Design notes: a minibinder against an Lrp/AsnC family transcriptional regulator

The most distinctive feature of this site was a phenylalanine on a target strand with an arginine on either side of it: a greasy ring between two positive charges. The target was a leucine-responsive transcriptional regulator of the Lrp/AsnC family, from Alphaproteobacteria, and the binder was a minibinder of 65 residues. Structures and outcomes alike were computed, not measured, so every effect on binding below is a prediction.

Target sequence: MLVKGGFSAHRHYMDAFDAKILEAVQQNARLTAEALSETVGLSADACRKRLAKLRASGVIEAEIAIVRPEKVGRGLMLIVEVSLQNERKVDLDRFKQRMSEAPEVMQCYYVTGNSDFVLILSVRDMADYDAFSRRYFFEEDNVVRFRTSAVMDRVKVGFSVPVTLV
Starting binder sequence: MSFDDYIAMLKIVIEFYFEYGRKLTEEEKYEKLKKLFKENGFSEEAFDEYDENVGIDYNLSEEKQ

A model of the two together, with the target as the first chain:
Amino acid sequence: MLVKGGFSAHRHYMDAFDAKILEAVQQNARLTAEALSETVGLSADACRKRLAKLRASGVIEAEIAIVRPEKVGRGLMLIVEVSLQNERKVDLDRFKQRMSEAPEVMQCYYVTGNSDFVLILSVRDMADYDAFSRRYFFEEDNVVRFRTSAVMDRVKVGFSVPVTLV
Amino acid sequence: MSFDDYIAMLKIVIEFYFEYGRKLTEEEKYEKLKKLFKENGFSEEAFDEYDENVGIDYNLSEEKQ
């Protein structure tokens, strides 16, 4: 007995040249269109136009520098799982907003499983984390449980995504 | 356990692993961490709740009732 889903996904189209551009710029966003043209096999003008479209469409979400936290005095990195008591949209949106405003929070993910959120933090030391967790967890009525793990080694850090053609 | 106790235990655990995590066998880590908890005034029950692979969840609902 075979059951299939009938959804069409034809709105998100890329070709092999776009994939090559994305692979290159994920490694170095400062590449010029001229440098890309040598690797991608298009003219510099074509690369420039494709980059503009990839940025405008939001396929390229952001272009940012990645800072090593330990080099700026914030080398205590923590992974924190948080559970909320009330999980209505307004409750989730409130927590998401508070995390987005907190400078200690590098990343915040709404997840499946036993916890509602996973956070990646960068702080100076445990006194910083005491203050952070007290302000955002202990003093927040809707937070009912959290679990803290320290990052012992940054084995692979980055945002690169393998580009799969569809 | 109180929030302050949880933070203190977590500090002990984190500092322990940064100091000893590459220098000791898993059994040596367990025994030394157990001893450190005792030296800092935490009960054996508090240590028994600690699981290196799962950690210690802090349950805020009991504090907030």

The phenylalanine was target Phe146, between Arg145 and Arg147. Beside that strand lay a target helix offering Met126, Tyr129, Asp130, Ser133, Arg134 and Phe138. In the starting model, the binder's first helix lay along this surface. Its Phe3 packed against Ser133, Arg134, Phe138 and Phe146, its Asp4 formed a salt bridge with Arg134, and its Leu10 sat against Met126, Tyr129 and Thr148. The binder's C-terminal segment, from about Asp57 to Lys64, ran beside the target strand.

Each mutant was built on the reference, meaning the best design so far. A swap is written as old residue, position, new residue.

Trial 1. The swap was K11R, on the binder's first helix, where Lys11 rested against target Met126. The interaction between the target and the K11R mutant was predicted to be unaffected, and the reference stayed as it was. Arg11 kept the contact with Met126. The likely reason is that one long, positively charged side chain had replaced another.

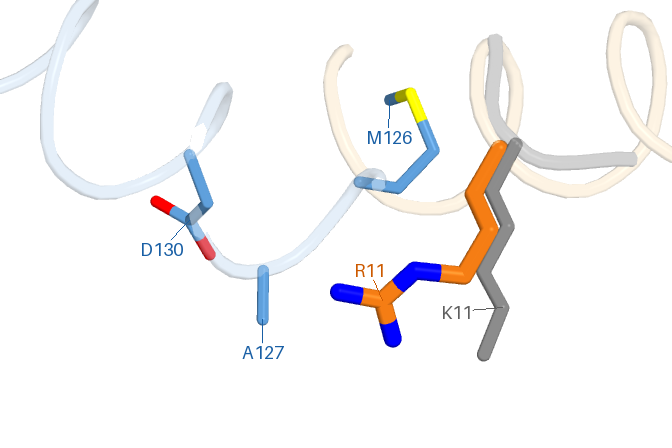
Close-up of K11R with target residues Met126, Ala127 and Asp130; the old side chain is gray, the new one orange and the target's residues blue. Only one of the repeated predictions is pictured each time, with dashes for its possible hydrogen bonds; the description keeps to bonds found in a majority of the models.

Trial 2. Two swaps on the first helix were made together, F3I + L10Q. Phe3 had packed against target Ser133, Arg134, Phe138 and Phe146, and Leu10 against Met126, Tyr129 and Thr148. Put simply, F3I + L10Q was predicted to make this binder stick to the target far less tightly, and it was set aside. The model could not place the mutant reliably on the target, so no new contacts can be described. Both swaps removed greasy bulk from a greasy surface, which may be why, but the pair does not show which one mattered more.

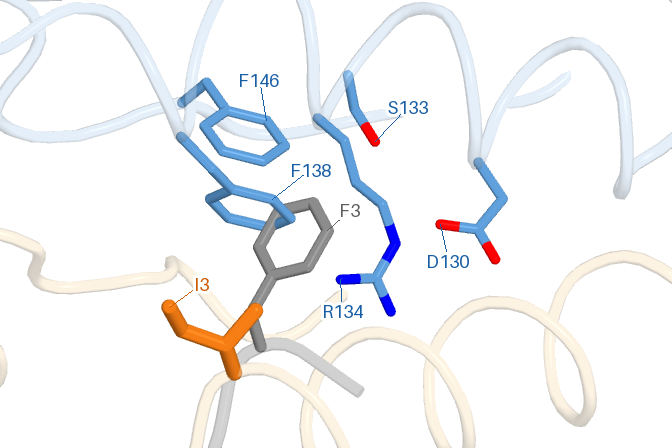
Close-up of F3I with target residues Asp130, Ser133, Arg134, Phe138 and Phe146.

Trial 3. The swaps were M9I on the first helix and E62Y on the binder's strand. Neither Met9 nor Glu62 had a lasting contact with the target. The likely effect of M9I + E62Y was that binding got stronger, so both swaps were carried forward as the new reference. Tyr62 packed against target Phe138 and Phe146 and paired with Phe146 backbone to backbone, while Ile9 still touched nothing steadily. The binder also shifted: the backbone of Leu60, formerly bonded to Val144, now bonded to Thr148. An aromatic ring meeting two others probably helped, though M9I was never tested apart from it.

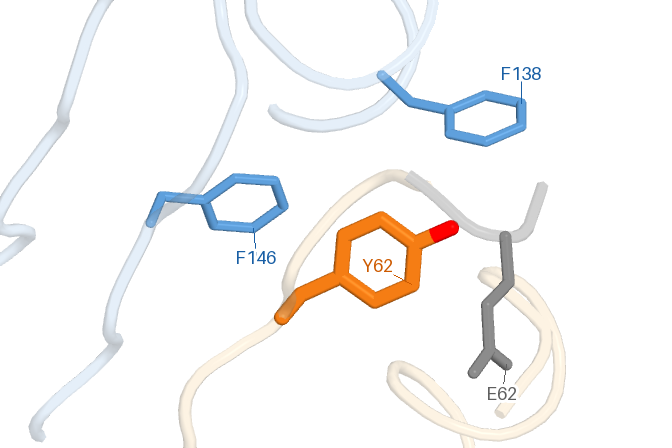
Close-up of E62Y, with the old binder laid onto the new pose, and target residues Phe138 and Phe146.

Trial 4. The swaps were Y58L, in the loop before the binder's strand, and S61E, on the strand. In the new reference Tyr58 had no steady contact, and Ser61 packed against target Arg147. This mutant was built from the reference; toward the target, it was modelled as neither stronger nor weaker, and the reference stood. Glu61 formed salt bridges with Arg145 and Arg147, but the binder's Asp57 lost its own salt bridge with Arg147. One acid may simply have taken over from another.

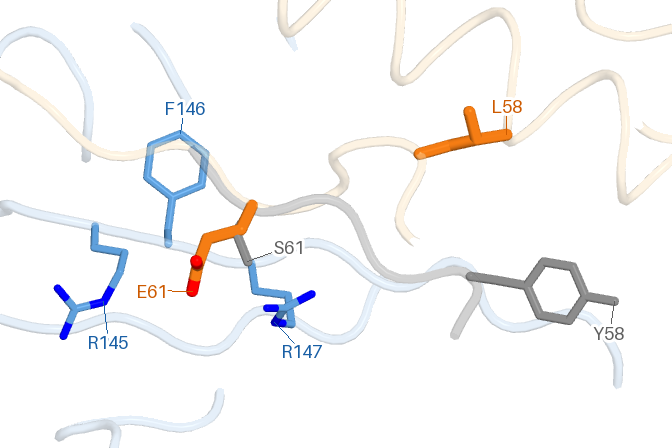
Close-up of Y58L and S61E with target residues Arg145, Phe146 and Arg147.

Trial 5. The swap was S61T, at the same strand position, where Ser61 lay against target Arg147. Mutant S61T was annotated, as a prediction, as affinity-preserving, and the reference was kept. Thr61 reached both Arg145 and Arg147, and the binder's Tyr58 now touched Met152, while the salt bridge from Asp57 to Arg147 disappeared. Threonine is only slightly larger than serine and still polar, so a small effect is plausible.

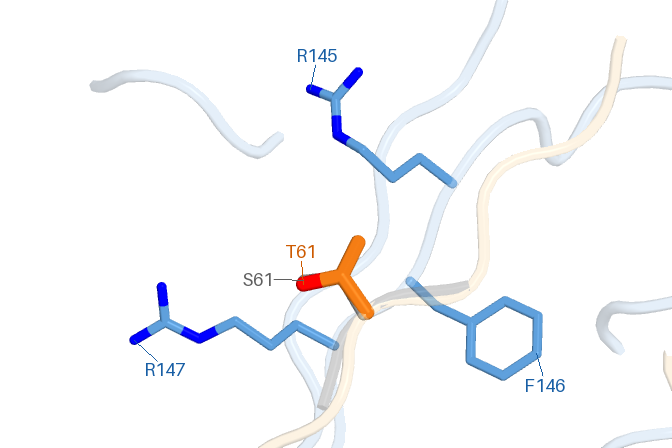
Close-up of S61T with target residues Arg145, Phe146 and Arg147.

Trial 6. The swaps were N59Q in the loop and Y62F on the strand. Asn59 had no steady contact, while Tyr62 packed against target Phe138 and Phe146 and paired with Phe146 through the backbone. Mutant N59Q + Y62F -> predicted affinity parity; the reference did not change. Phe62 kept every contact of Tyr62, and Gln59 added hydrogen bonds to Arg147 and Ser149. The aromatic ring at position 62 probably matters more than its hydroxyl, unless Gln59 masked a small loss.

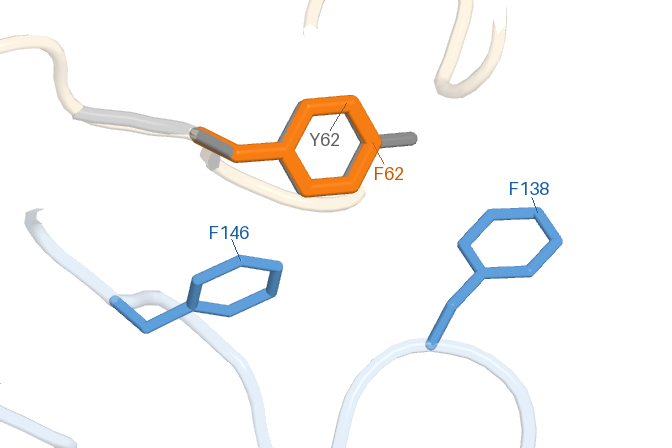
Close-up of Y62F with target residues Phe138 and Phe146.

Trial 7. The swap was K64A, near the end of the binder. The side chain of Lys64 had hydrogen-bonded to the backbone of target Phe137, Phe138, Glu140 and Val143, and the residue also packed against Phe138, Val143 and Val144. The interaction between the target and the K64A mutant was predicted to be essentially unaffected, so the reference remained. Ala64 kept only its packing and backbone pairing with Val144. The lysine's many side-chain bonds therefore seemed to add little in the model, perhaps because the backbone pairing survived.

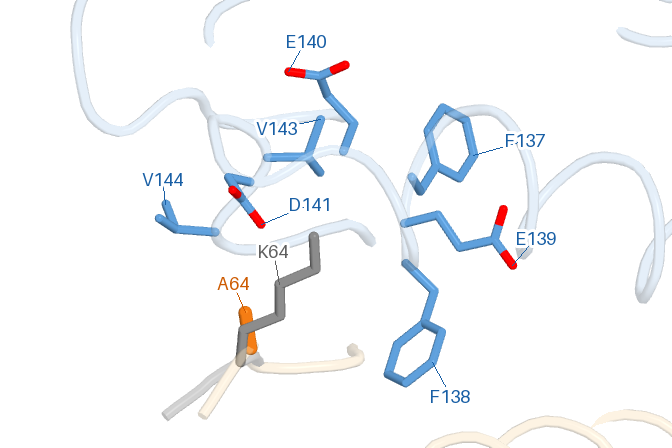
Close-up of K64A with target residues Phe137, Phe138, Glu139, Glu140, Asp141, Val143 and Val144.

Trial 8. The swap was I7Y, on the first helix, where Ile7 packed against target Asp130. Put simply, I7Y was predicted to make this binder stick to the target less tightly, and it was dropped. Yet the contacts grew: the side chain of Tyr7 hydrogen-bonded to the backbone of Met126 and Ala127, and the ring touched Met126 and Asp130. The contacts do not explain the loss; the larger side chain may have fitted poorly.

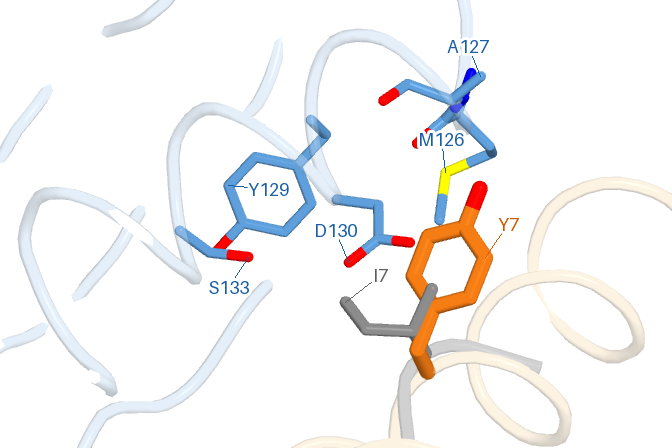
Close-up of I7Y with target residues Met126, Ala127, Tyr129, Asp130 and Ser133.

Trial 9. The swap was K64D, returning to the lysine that bonded to the target's backbone around Phe137 to Val143. The likely effect of K64D was that binding got weaker, so the reference was kept. Asp64 had no steady contact and the binder shifted. Leu60 lost its backbone bond to Thr148, and Tyr62 no longer packed against Phe138. A negative charge near target Glu140 and Asp141 was probably unwelcome, whereas the uncharged alanine of trial 7 had been tolerated.

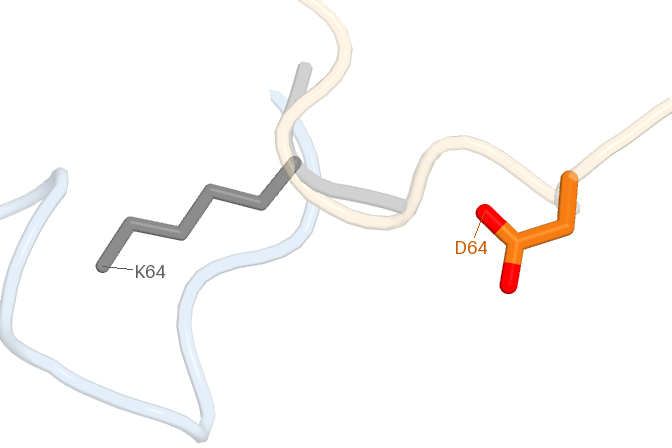
Close-up of K64D, with the old binder laid onto the new pose; no target residue is close enough to be drawn.

Trial 10. The swap was F3L, on the first helix, where Phe3 packed against target Ser133, Arg134, Phe138 and Phe146. The F3L mutant was built from the reference; toward the target, it was predicted to be the weaker binder, and it was not carried forward. Leu3 still touched Arg134 and Phe138 but lost Ser133 and Phe146. Leucine is greasy too, so the likely shortfall was the missing bulk and aromatic character of phenylalanine.

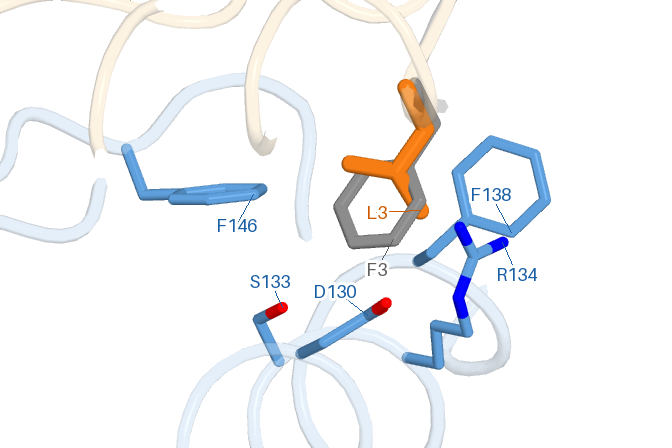
Close-up of F3L with target residues Asp130, Ser133, Arg134, Phe138 and Phe146.

Trial 11. The swap was L60G, in the loop leading into the binder's strand. In the reference, Leu60 met the target only through a backbone pairing with Thr148. Mutant L60G was annotated as affinity-preserving, again as a prediction, and the reference held. Gly60 kept that pairing, although Asp57 lost its salt bridge with Arg147. Since the leucine side chain had no contact with the target to lose, its removal probably cost little.

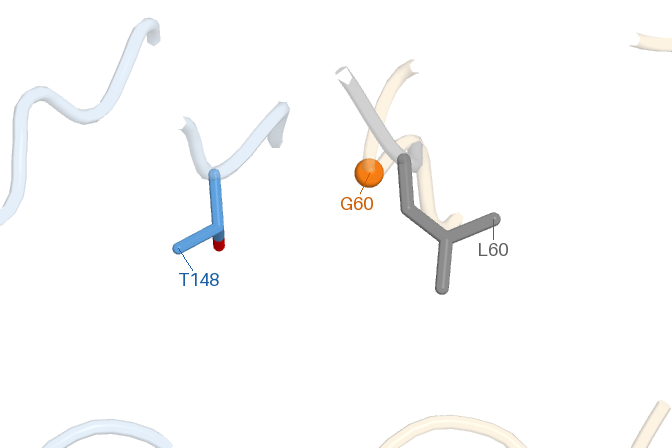
Close-up of L60G with target residue Thr148.

Trial 12. The swaps were F3I on the first helix and N59R in the loop. Phe3 had its four contacts, with target Ser133, Arg134, Phe138 and Phe146; Asn59 had none that lasted. Mutant F3I + N59R -> predicted affinity loss, and the reference stayed. Ile3 kept Arg134 and Phe138 only, the same pair that Leu3 had kept. Arg59 packed against Arg147 and Ser149, placing one positive charge near another. Either change could have contributed, and the pair does not separate them.

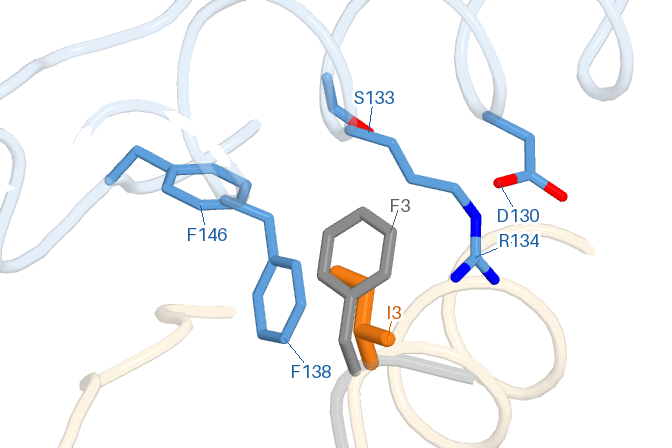
Close-up of F3I with target residues Asp130, Ser133, Arg134, Phe138 and Phe146.

Trial 13. The swaps were S61T and E63N, both on the binder's strand. Ser61 lay against target Arg147, and Glu63 against Arg145. The interaction between the target and the S61T + E63N mutant was predicted to be unaffected, and the reference was retained. Thr61 touched both arginines, as it had alone, and Asn63 still packed against Arg145. Losing the negative charge at position 63 made no visible difference here, perhaps because the packing remained.

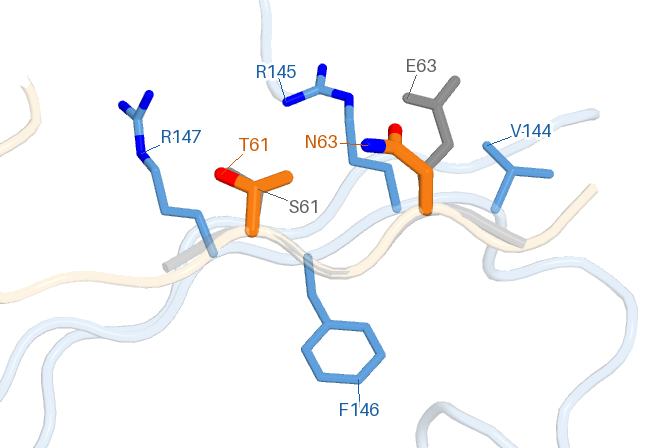
Close-up of S61T and E63N with target residues Val144, Arg145, Phe146 and Arg147.

Trial 14. The swaps were I7Y on the first helix and K64V near the end of the binder. Ile7 packed against target Asp130, and Lys64 bonded through its side chain to the target's backbone. Put simply, I7Y + K64V was predicted to make this binder stick to the target far less tightly, and it was rejected. Tyr7 touched Met126, Tyr129 and Asp130 and hydrogen-bonded to Ser133; Val64 packed against Val143, Val144 and Phe146. Tyr7 had also lost ground alone, so it probably contributed, but valine at 64 was never tested by itself.

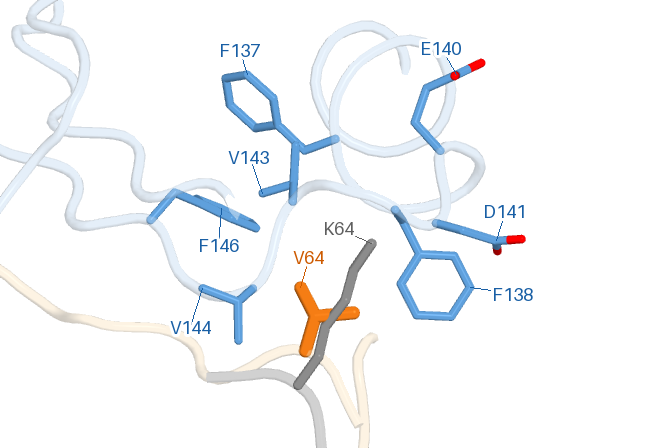
Close-up of K64V with target residues Phe137, Phe138, Glu140, Asp141, Val143, Val144 and Phe146.

Trial 15. The swaps were Y6F and K11L, both on the first helix. Tyr6 packed against target Phe146 and hydrogen-bonded to Thr148, while Lys11 rested on Met126. The likely effect of Y6F + K11L was that binding got weaker, and the reference was kept. Phe6 held on to Phe146 but lost the bond to Thr148; Leu11 still touched Met126. The missing hydroxyl at position 6 is a reasonable suspect, but the lost charge at position 11 cannot be ruled out.

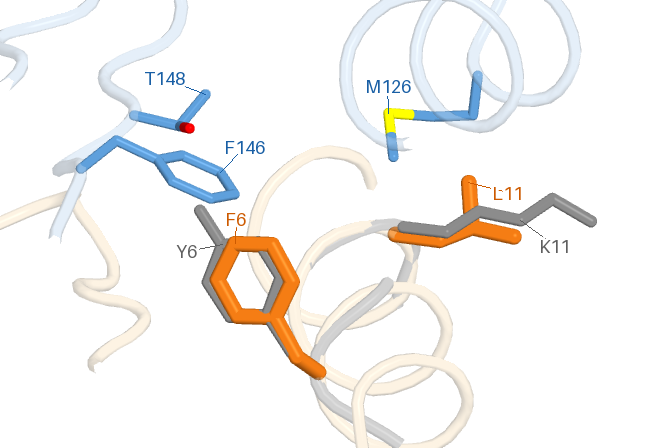
Close-up of Y6F and K11L with target residues Met126, Phe146 and Thr148.

Trial 16. The swap was Y17E, toward the end of the first helix, where Tyr17 packed against target Met152. The Y17E mutant was built from the reference; toward the target, it was predicted to be the stronger binder, and Y17E was carried forward. Glu17 still touched Met152, and Asp57 lost its salt bridge with Arg147. Nothing in these contacts accounts for the gain, so the reason remains open.

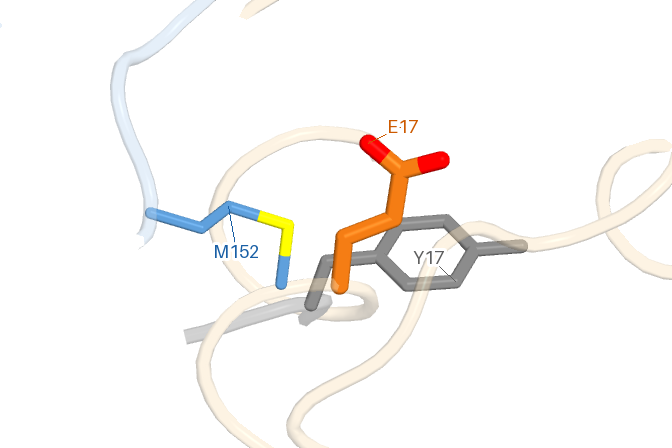
Close-up of Y17E with target residue Met152.

The overall best design was therefore the trial 16 mutant, which carried M9I, Y17E and E62Y relative to the start. It was predicted to bind far better than the starting design, and its modelled interface was a confident one.

Final binder sequence: MSFDDYIAILKIVIEFEFEYGRKLTEEEKYEKLKKLFKENGFSEEAFDEYDENVGIDYNLSYEKQ

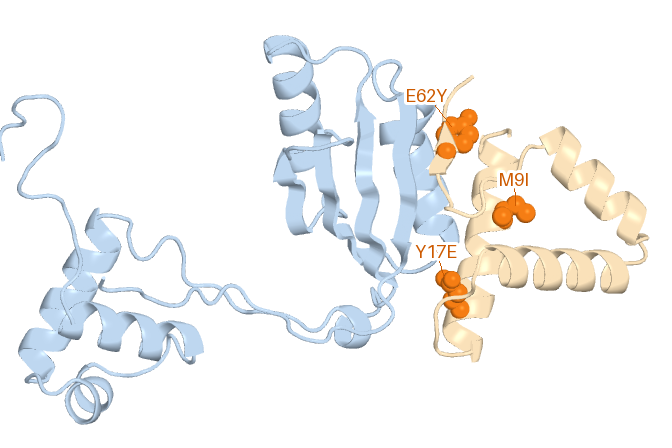
The whole final complex, with the target in pale blue, the binder in pale orange and the side chains that differ from the start as orange spheres.

What this target wanted, as far as the predictions favor anything, was aromatic side chains against Phe138 and Phe146. Binder position 3 favored phenylalanine: leucine alone was weaker, and isoleucine appeared only in weaker pairs. Position 62 favored an aromatic ring, with tyrosine and phenylalanine level, though each arrived with a second swap. Position 7 favored the compact, greasy isoleucine beside Asp130, and tyrosine there is best avoided.

Near Glu140 and Asp141, position 64 accepted lysine or alanine but not aspartate; valine remains unresolved. Position 11 accepted either long positive side chain. Leucine there, like phenylalanine at 6 and glutamine at 10, appeared only in a weaker pair, so keeping Lys11, Tyr6 and Leu10 is the cautious choice.

Beside Arg145 and Arg147, position 61 tolerated serine, threonine and probably glutamate, and position 60 seemed to need only its backbone. Arginine at 59 is a doubtful choice so close to Arg147. The salt bridge from Asp57 to Arg147 vanished in several mutants that held level and in the best design, so it looked dispensable. Glutamate was favored over tyrosine at position 17, for reasons the contacts do not show. Asp4, Ile14 and Phe18 also touched the target, but they were never changed, so their importance is untested.